Client: The target is a DUF732 domain-containing protein from Geodermatophilaceae, and the sequence here may be only one domain of it. The binder is a nanobody, numbered sequentially along its chain.
Target sequence: MAACGGEADEEAVQTAPAAEPAEPTEPYDVYLEEMDSAGLTPEVKPDEAVSVAGNTCDNTLPEMREFLTTMQTLYTGTEYDHFLEGRAYFIDAYCPNIRVVYDAATEAVAGVIVPPAGS
Starting binder sequence: QVQLQESGGGLVQAGDSLRLSCAASGRTSRIYAMGWFRQAPGKEREFVAGIIWSSGITHYADFVKGRFTISRDNVKNTVYLQMNSLKPEDTAVYYCAARIFAASLAREEIYRYWGQGTQVTVSS

The two are predicted to dock like this:
Amino acid sequence: MAACGGEADEEAVQTAPAAEPAEPTEPYDVYLEEMDSAGLTPEVKPDEAVSVAGNTCDNTLPEMREFLTTMQTLYTGTEYDHFLEGRAYFIDAYCPNIRVVYDAATEAVAGVIVPPAGS
Amino acid sequence: QVQLQESGGGLVQAGDSLRLSCAASGRTSRIYAMGWFRQAPGKEREFVAGIIWSSGITHYADFVKGRFTISRDNVKNTVYLQMNSLKPEDTAVYYCAARIFAASLAREEIYRYWGQGTQVTVSS
Repeated sequence: MAACGGEADEEAVQTAPAAEPAEPTEPYDVYLEEMDSAGLTPEVKPDEAVSVAGNTCDNTLPEMREFLTTMQTLYTGTEYDHFLEGRAYFIDAYCPNIRVVYDAATEAVAGVIVPPAGS
Repeated sequence: QVQLQESGGGLVQAGDSLRLSCAASGRTSRIYAMGWFRQAPGKEREFVAGIIWSSGITHYADFVKGRFTISRDNVKNTVYLQMNSLKPEDTAVYYCAARIFAASLAREEIYRYWGQGTQVTVSS
């Protein structure tokens, strides 16, 4: 009768570190979960994700600024805000180390975060 | 999936101090910035103070300049608002909020996650 995989006497000696609790492991699924939790529609389709990541995750600060400036001309008001939020989720899922570049570029394009007074 | 829980509100007298806390849980590594907002009865909700999660850079509304201090505890994923020299006009429900991307800290419409609010009442 089926003998597949039976010898896993899994002395699992290594007691594998507790698996992450119910979190998706694939980057696109992580992105989707964040978008869904935020009530936002994913702007990156599943079959575009690798290409979008390849273009985004290698951006320098000037390249990211140019990209965000261009997108700012295509979106208005709330749509741009939703784009910025969704792209942050995408970056966190695919290349979180670029998030600092993304944040700096967004600050440069969307305006300076300044102290309220006395500057 | 970020949950925010405020605490520390209450009734105090003018001139007193109060410290509000906001504990963040869930996927907190995604937070770009946190802020405090307040809403007095019959008024629009308004920005009080904000802090950028990674850099610790802070911003304050003009009306609280010098009296309130926002701070962050990296270990506890908690943001504090120390409120000194309280005035009756500071009476409001104070809300903690978090957002995922960079923009002006005072723009409340881009804060994705909000706490339930905590009442601060300052009697004369």
How does this starting design sit on the target?

Consultant: Its placement isn't predicted with confidence, so there are no contacts to describe yet. Structures and binding effects here are all model predictions, and experiments could disagree with them. The starting design is the first parent sequence. Each step is compared with the current parent, which is replaced only when a step is predicted to do better.

Client: The first step is I100V, in CDR3. In which direction does it shift affinity?

Consultant: Upward; affinity likely rises, and V100 joins the parent sequence. I100 has no confident placement to compare with. V100 packs against target residues E85 and Y89, and its backbone hydrogen-bonds to target R99. Valine is slightly smaller than isoleucine and just as greasy, so it may simply fit better here.

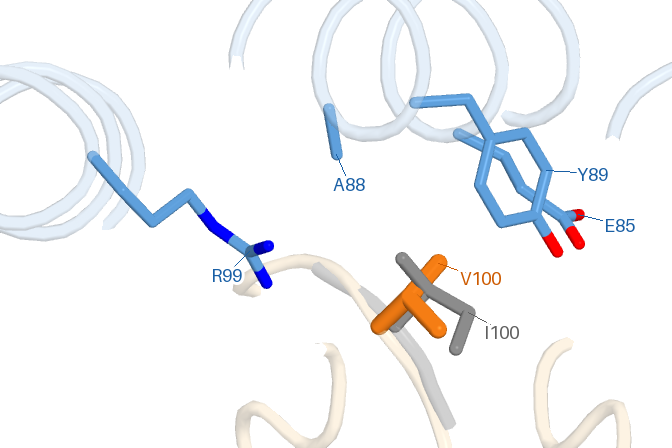
Close-up of I100V, with the old side chain in gray, the new one in orange and target residues E85, A88, Y89 and R99 in blue. Only one of the repeated predictions is pictured each time, with dashes for its possible hydrogen bonds; the discussion ignores those that don't recur across predictions.

Client: Next is R112K, near the end of CDR3. What happens to affinity?

Consultant: Affinity is predicted to fall, so R112 stays. In the parent sequence, R112 packs on target A38 and forms a salt bridge with target E85. With K112, the confident placement is lost. Lysine keeps the positive charge, so charge alone doesn't seem to be enough; arginine's larger, flatter charged group may matter.

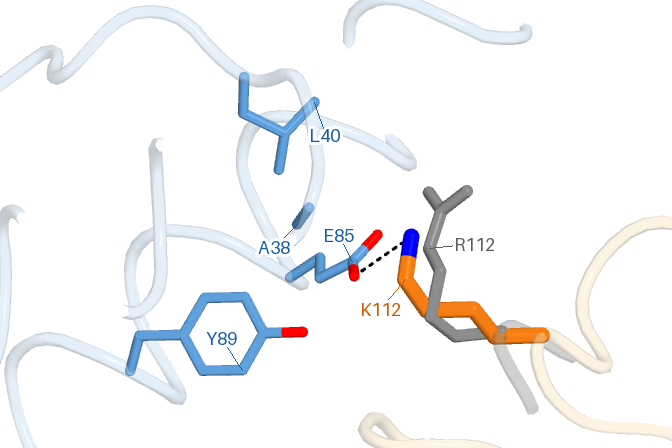
Close-up of R112K, with target residues A38, L40, E85 and Y89 drawn.

Client: The following step combines Y32F in CDR1 with V100F and Y113R in CDR3. What do they do to the interaction?

Consultant: Together they are predicted to loosen it greatly, and the parent sequence is kept. There, Y32 packs on target D103 and E107 and hydrogen-bonds to E107, V100 holds its place by E85 and Y89, and Y113 only grazes Y89. The triple variant has no reliable placement, and the step can't show which substitution is responsible.

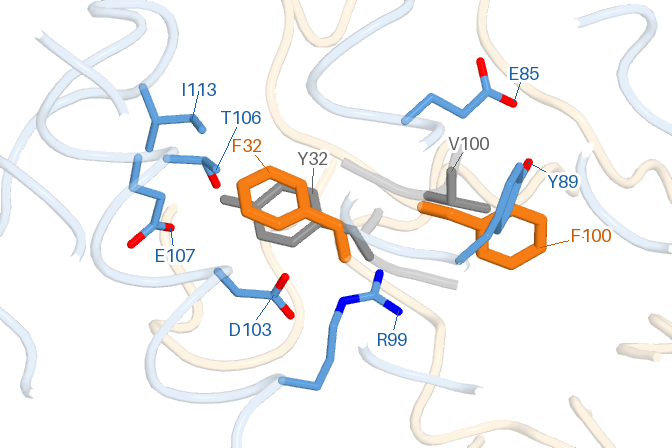
Close-up of Y32F and V100F, with target residues E85, Y89, R99, D103, T106, E107 and I113 drawn.

Client: Now R30Y, in CDR1. Which way does affinity move?

Consultant: Upward, as a prediction, and Y30 is carried forward. R30 makes a salt bridge with target E34, packs on E34 and Y89, and hydrogen-bonds to target R99 through its backbone. Y30 gives up the salt bridge but hydrogen-bonds to E34, keeps the packing and the backbone bond, and adds packing on D92. Nearby, the binder's Q1 gains a backbone hydrogen bond to E34 and loses its packing on S37. The wider contact of an aromatic ring may outweigh the lost charge pairing.

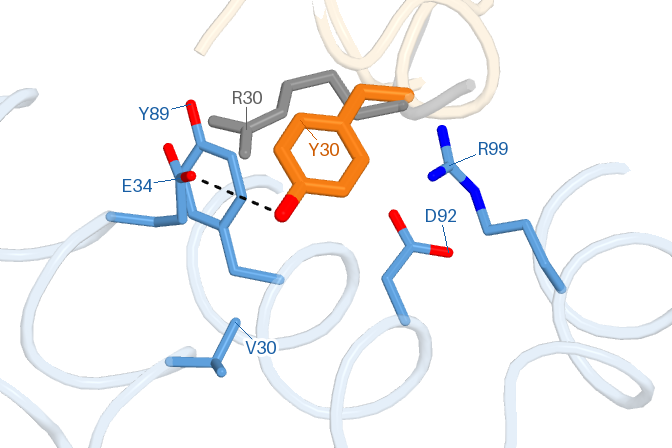
Close-up of R30Y, with target residues V30, E34, Y89, D92 and R99 drawn.

Client: F101Y comes next, in CDR3. What happens to affinity when it is introduced?

Consultant: Affinity is expected to fall, so F101 remains. F101 packs on target D81, L84 and E85. Y101 keeps all of that and even adds a hydrogen bond to D81. The contacts alone don't explain the loss; perhaps the added hydroxyl is costly to bury at a spot that suits a purely greasy ring.

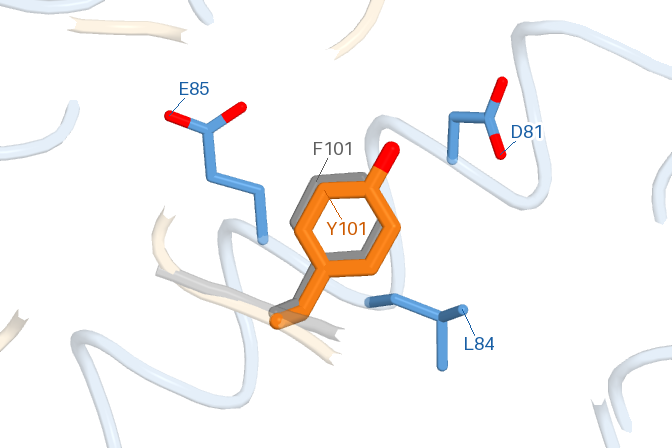
Close-up of F101Y, with target residues D81, L84 and E85 drawn.

Client: Y32F is now taken by itself. What does it do to the interaction?

Consultant: It is predicted to loosen it, and the parent sequence keeps Y32. F32 still packs on target D103 and E107, but without the hydroxyl it can't make the hydrogen bond to E107. That missing bond is the likely reason.

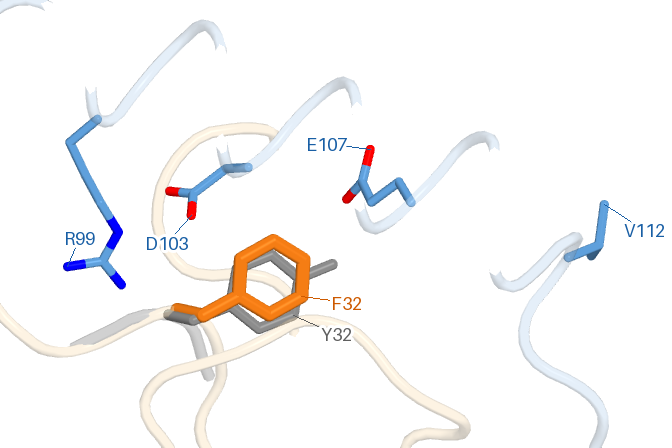
Close-up of Y32F, with target residues R99, D103, E107 and V112 drawn.

Client: The next step puts three substitutions into CDR3: V100R, A102R and L105Y. In which direction does affinity go?

Consultant: Sharply downward, by prediction, and none is kept. In the parent sequence, V100 contacts E85, Y89 and target R99, A102 packs on target T106 and E107, and L105 has no steady contact. The variant has no dependable placement. Two large charged side chains replacing small ones could well be disruptive, but this step can't separate the three effects.

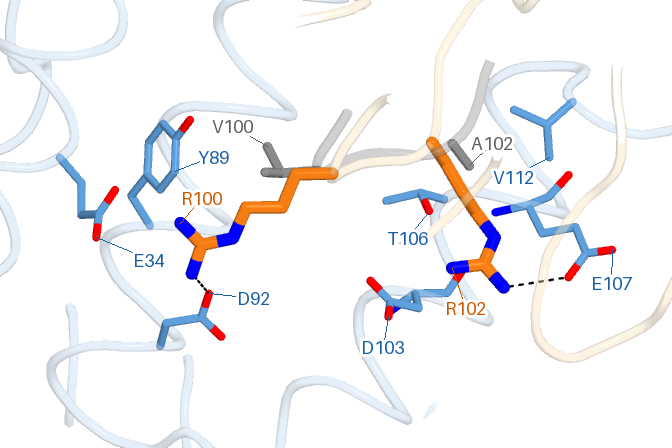
Close-up of V100R and A102R, with target residues E34, Y89, D92, D103, T106, E107 and V112 drawn.

Client: S104Y, also in CDR3: what happens to affinity?

Consultant: Affinity is predicted to rise, and Y104 enters the parent sequence. S104 makes only slight contact with target V112, whereas Y104 packs on target P115. Q1 also regains its packing on S37. A large aromatic side chain can cover a proline in a way that small, polar serine can't, which probably helps.

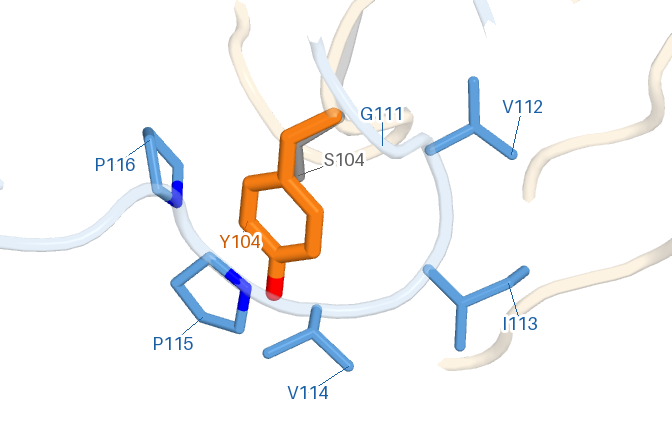
Close-up of S104Y, with target residues G111, V112, I113, V114, P115 and P116 drawn.

Client: And R27K, in CDR1. What does it do to the interaction?

Consultant: Nothing notable; the interaction is expected to hold, and the parent sequence keeps R27. R27 lies loosely near target E23, V30 and E34, while K27 forms a salt bridge with E23. Both are positively charged beside acidic residues, which may be why they come out alike.

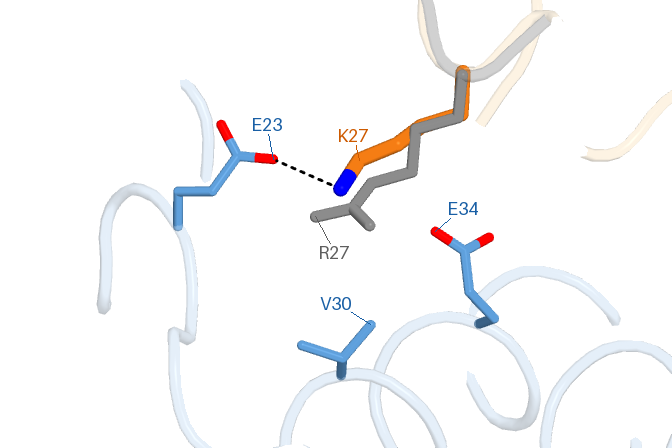
Close-up of R27K, with target residues E23, V30 and E34 drawn.

Client: V100R is now introduced alone. Which direction?

Consultant: Strongly downward; affinity likely drops, and V100 stays. Its packing on E85 and Y89 and its backbone bond to target R99 have no counterpart in the variant, whose placement can't be trusted. Arginine is probably too long and too polar for a spot that suits compact valine.

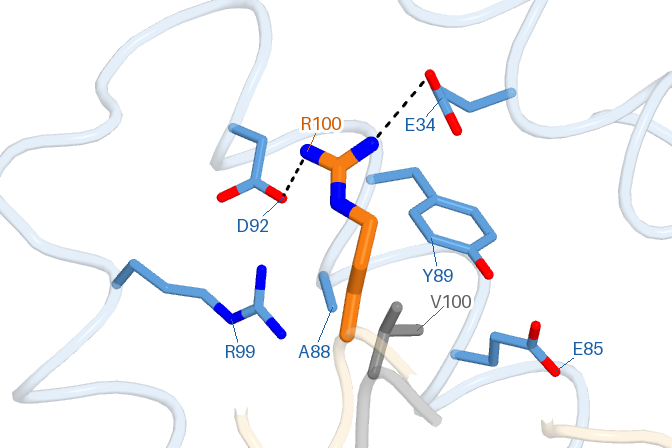
Close-up of V100R, with target residues E34, E85, A88, Y89, D92 and R99 drawn.

Client: What happens to affinity if V100R is combined with F101I and Y104S?

Consultant: Affinity is predicted to fall steeply, and the parent sequence stands. V100, F101 on D81, L84 and E85, and Y104 on P115 all lose their confident contacts. V100R alone is already predicted to be very damaging, so this step says little about the other two.

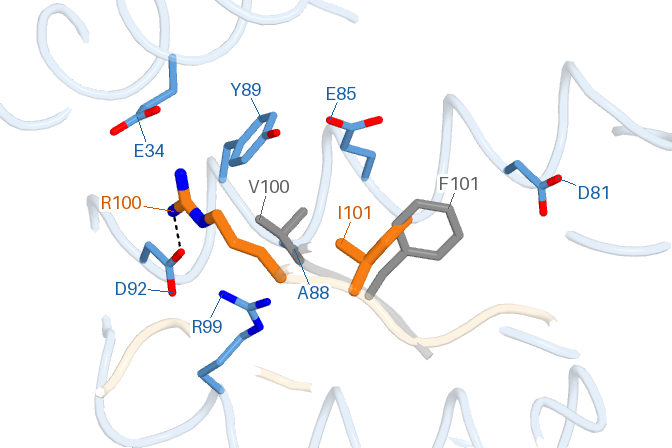
Close-up of V100R and F101I, with target residues E34, D81, E85, A88, Y89, D92 and R99 drawn.

Client: Y32V, in CDR1. What does it do to the interaction?

Consultant: It is predicted to loosen it severely, so Y32 is retained. V32 loses the packing on D103 and E107 and the hydrogen bond to E107, keeping only faint contact with target R99 and D103. The binder's I57 and R107 pick up packing on target V112 and P116, evidently too little to compensate. Valine has neither the ring nor the hydroxyl, and both seem to count.

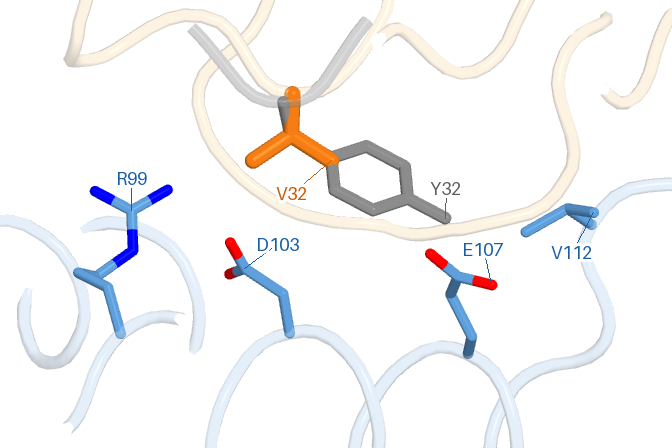
Close-up of Y32V, with target residues R99, D103, E107 and V112 drawn.

Client: Position 112 again, with R112Y. Which way does affinity shift?

Consultant: Far downward, by prediction, and R112 stays. Its side chain hydrogen-bonds to the backbone of target A38, packs on A38 and pairs with E85. Y112 has no confident placement. Tyrosine carries no positive charge to offer E85, a likely part of the problem.

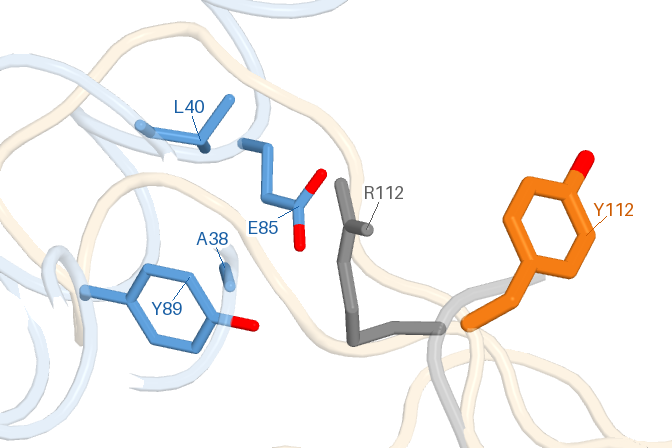
Close-up of R112Y, with the variant laid onto the earlier design's pose and target residues A38, L40, E85 and Y89 drawn.

Client: What happens to affinity with F101R?

Consultant: Affinity is predicted to fall heavily, and F101 is kept. The ring's packing on D81, L84 and E85 gives way to an uncertain placement. Two of those neighbours are acidic, yet arginine's charge doesn't rescue binding, which suggests that the greasy aromatic contact matters more.

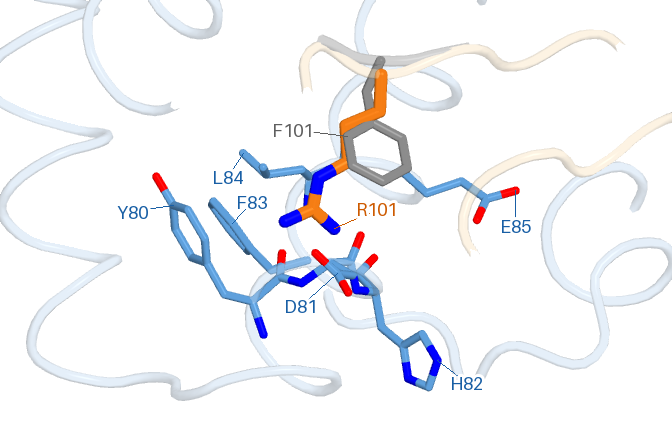
Close-up of F101R, with the variant laid onto the earlier design's pose and target residues Y80, D81, H82, F83, L84 and E85 drawn.

Client: The next step joins Y30E in CDR1, I57T in CDR2 and I110T in CDR3. What do they do to the interaction?

Consultant: Together they are predicted to tighten it, and all three are carried forward. E30 keeps the packing on Y89 and the backbone bond to target R99, but loses the contacts with D92 and sits near E34, a like charge. T57 lightly touches target I113, where I57 had no steady contact, and T110 only brushes D81, on which I110 packed. These contacts don't explain the gain, and no single substitution can be credited.

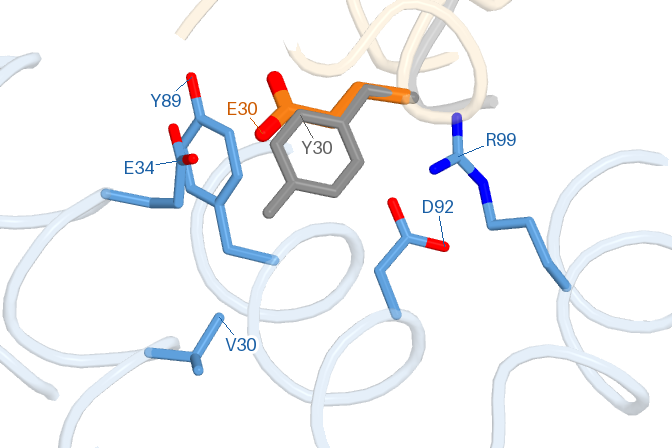
Close-up of Y30E, with target residues V30, E34, Y89, D92 and R99 drawn.

Client: Y113E, in CDR3. In which direction does affinity move?

Consultant: Steeply downward; affinity likely drops, and Y113 remains. Y113 hydrogen-bonds to target Y89, while E113 has no steady contact. Q1 also loses its backbone bond to E34. Losing the tyrosine's bond is a plausible cause.

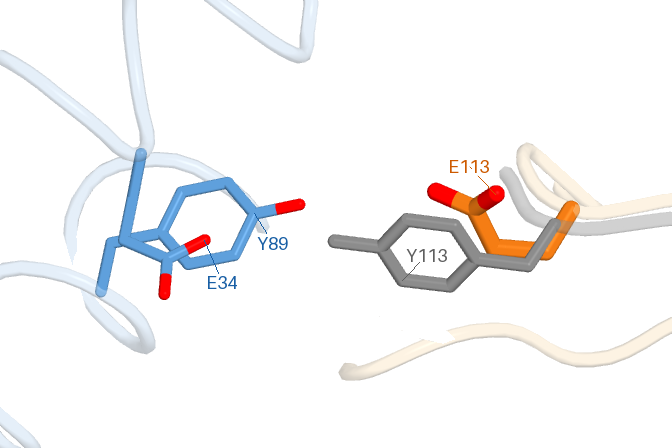
Close-up of Y113E, with target residues E34 and Y89 drawn.

Client: Which design is the overall best, and how does it compare with the start?

Consultant: It is the parent sequence as it now stands, carrying R30E, I57T, I100V, S104Y and I110T relative to the start. Its predicted binding is far better, and its placement is now confident.
Final binder sequence: QVQLQESGGGLVQAGDSLRLSCAASGRTSEIYAMGWFRQAPGKEREFVAGIIWSSGTTHYADFVKGRFTISRDNVKNTVYLQMNSLKPEDTAVYYCAARVFAAYLAREETYRYWGQGTQVTVSS

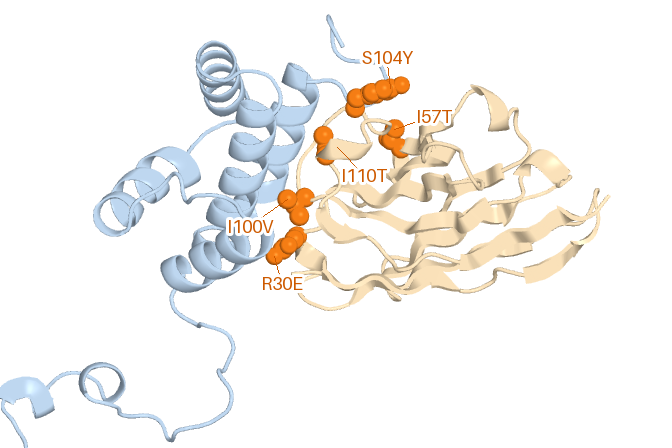
The whole final complex, with the target in pale blue, the binder in pale orange and the side chains that differ from the start as orange spheres.

Client: What, then, does this target want from a binder?

Consultant: The predictions favor a CDR3 that carries most of the interface. Position 100 wants a small, greasy side chain beside E85 and Y89: valine does better than isoleucine, and arginine fails even alone. Position 101 wants phenylalanine against D81, L84 and E85; a hydroxyl hurts and a charge hurts more. Position 112 wants arginine itself, for A38 and E85, since neither lysine nor tyrosine replaces it. Position 113 wants tyrosine for Y89, not an acid. At 104, a large aromatic suits the target's I113 to P116 stretch better than serine.

In CDR1, position 32 needs both the ring and the hydroxyl of tyrosine, near D103 and E107. Position 27 accepts either arginine or lysine near the acidic E23, E33 and E34. Position 30 is more forgiving: tyrosine improves on arginine, but glutamate's merit is uncertain because it arrived with two other substitutions. Phenylalanine at 100, isoleucine at 101, and arginine at 102 or 113 appear only in failed combinations, so their individual effects remain open. Above all, the predictions advise against putting charge at 100 or 101, or trimming the tyrosine at 32.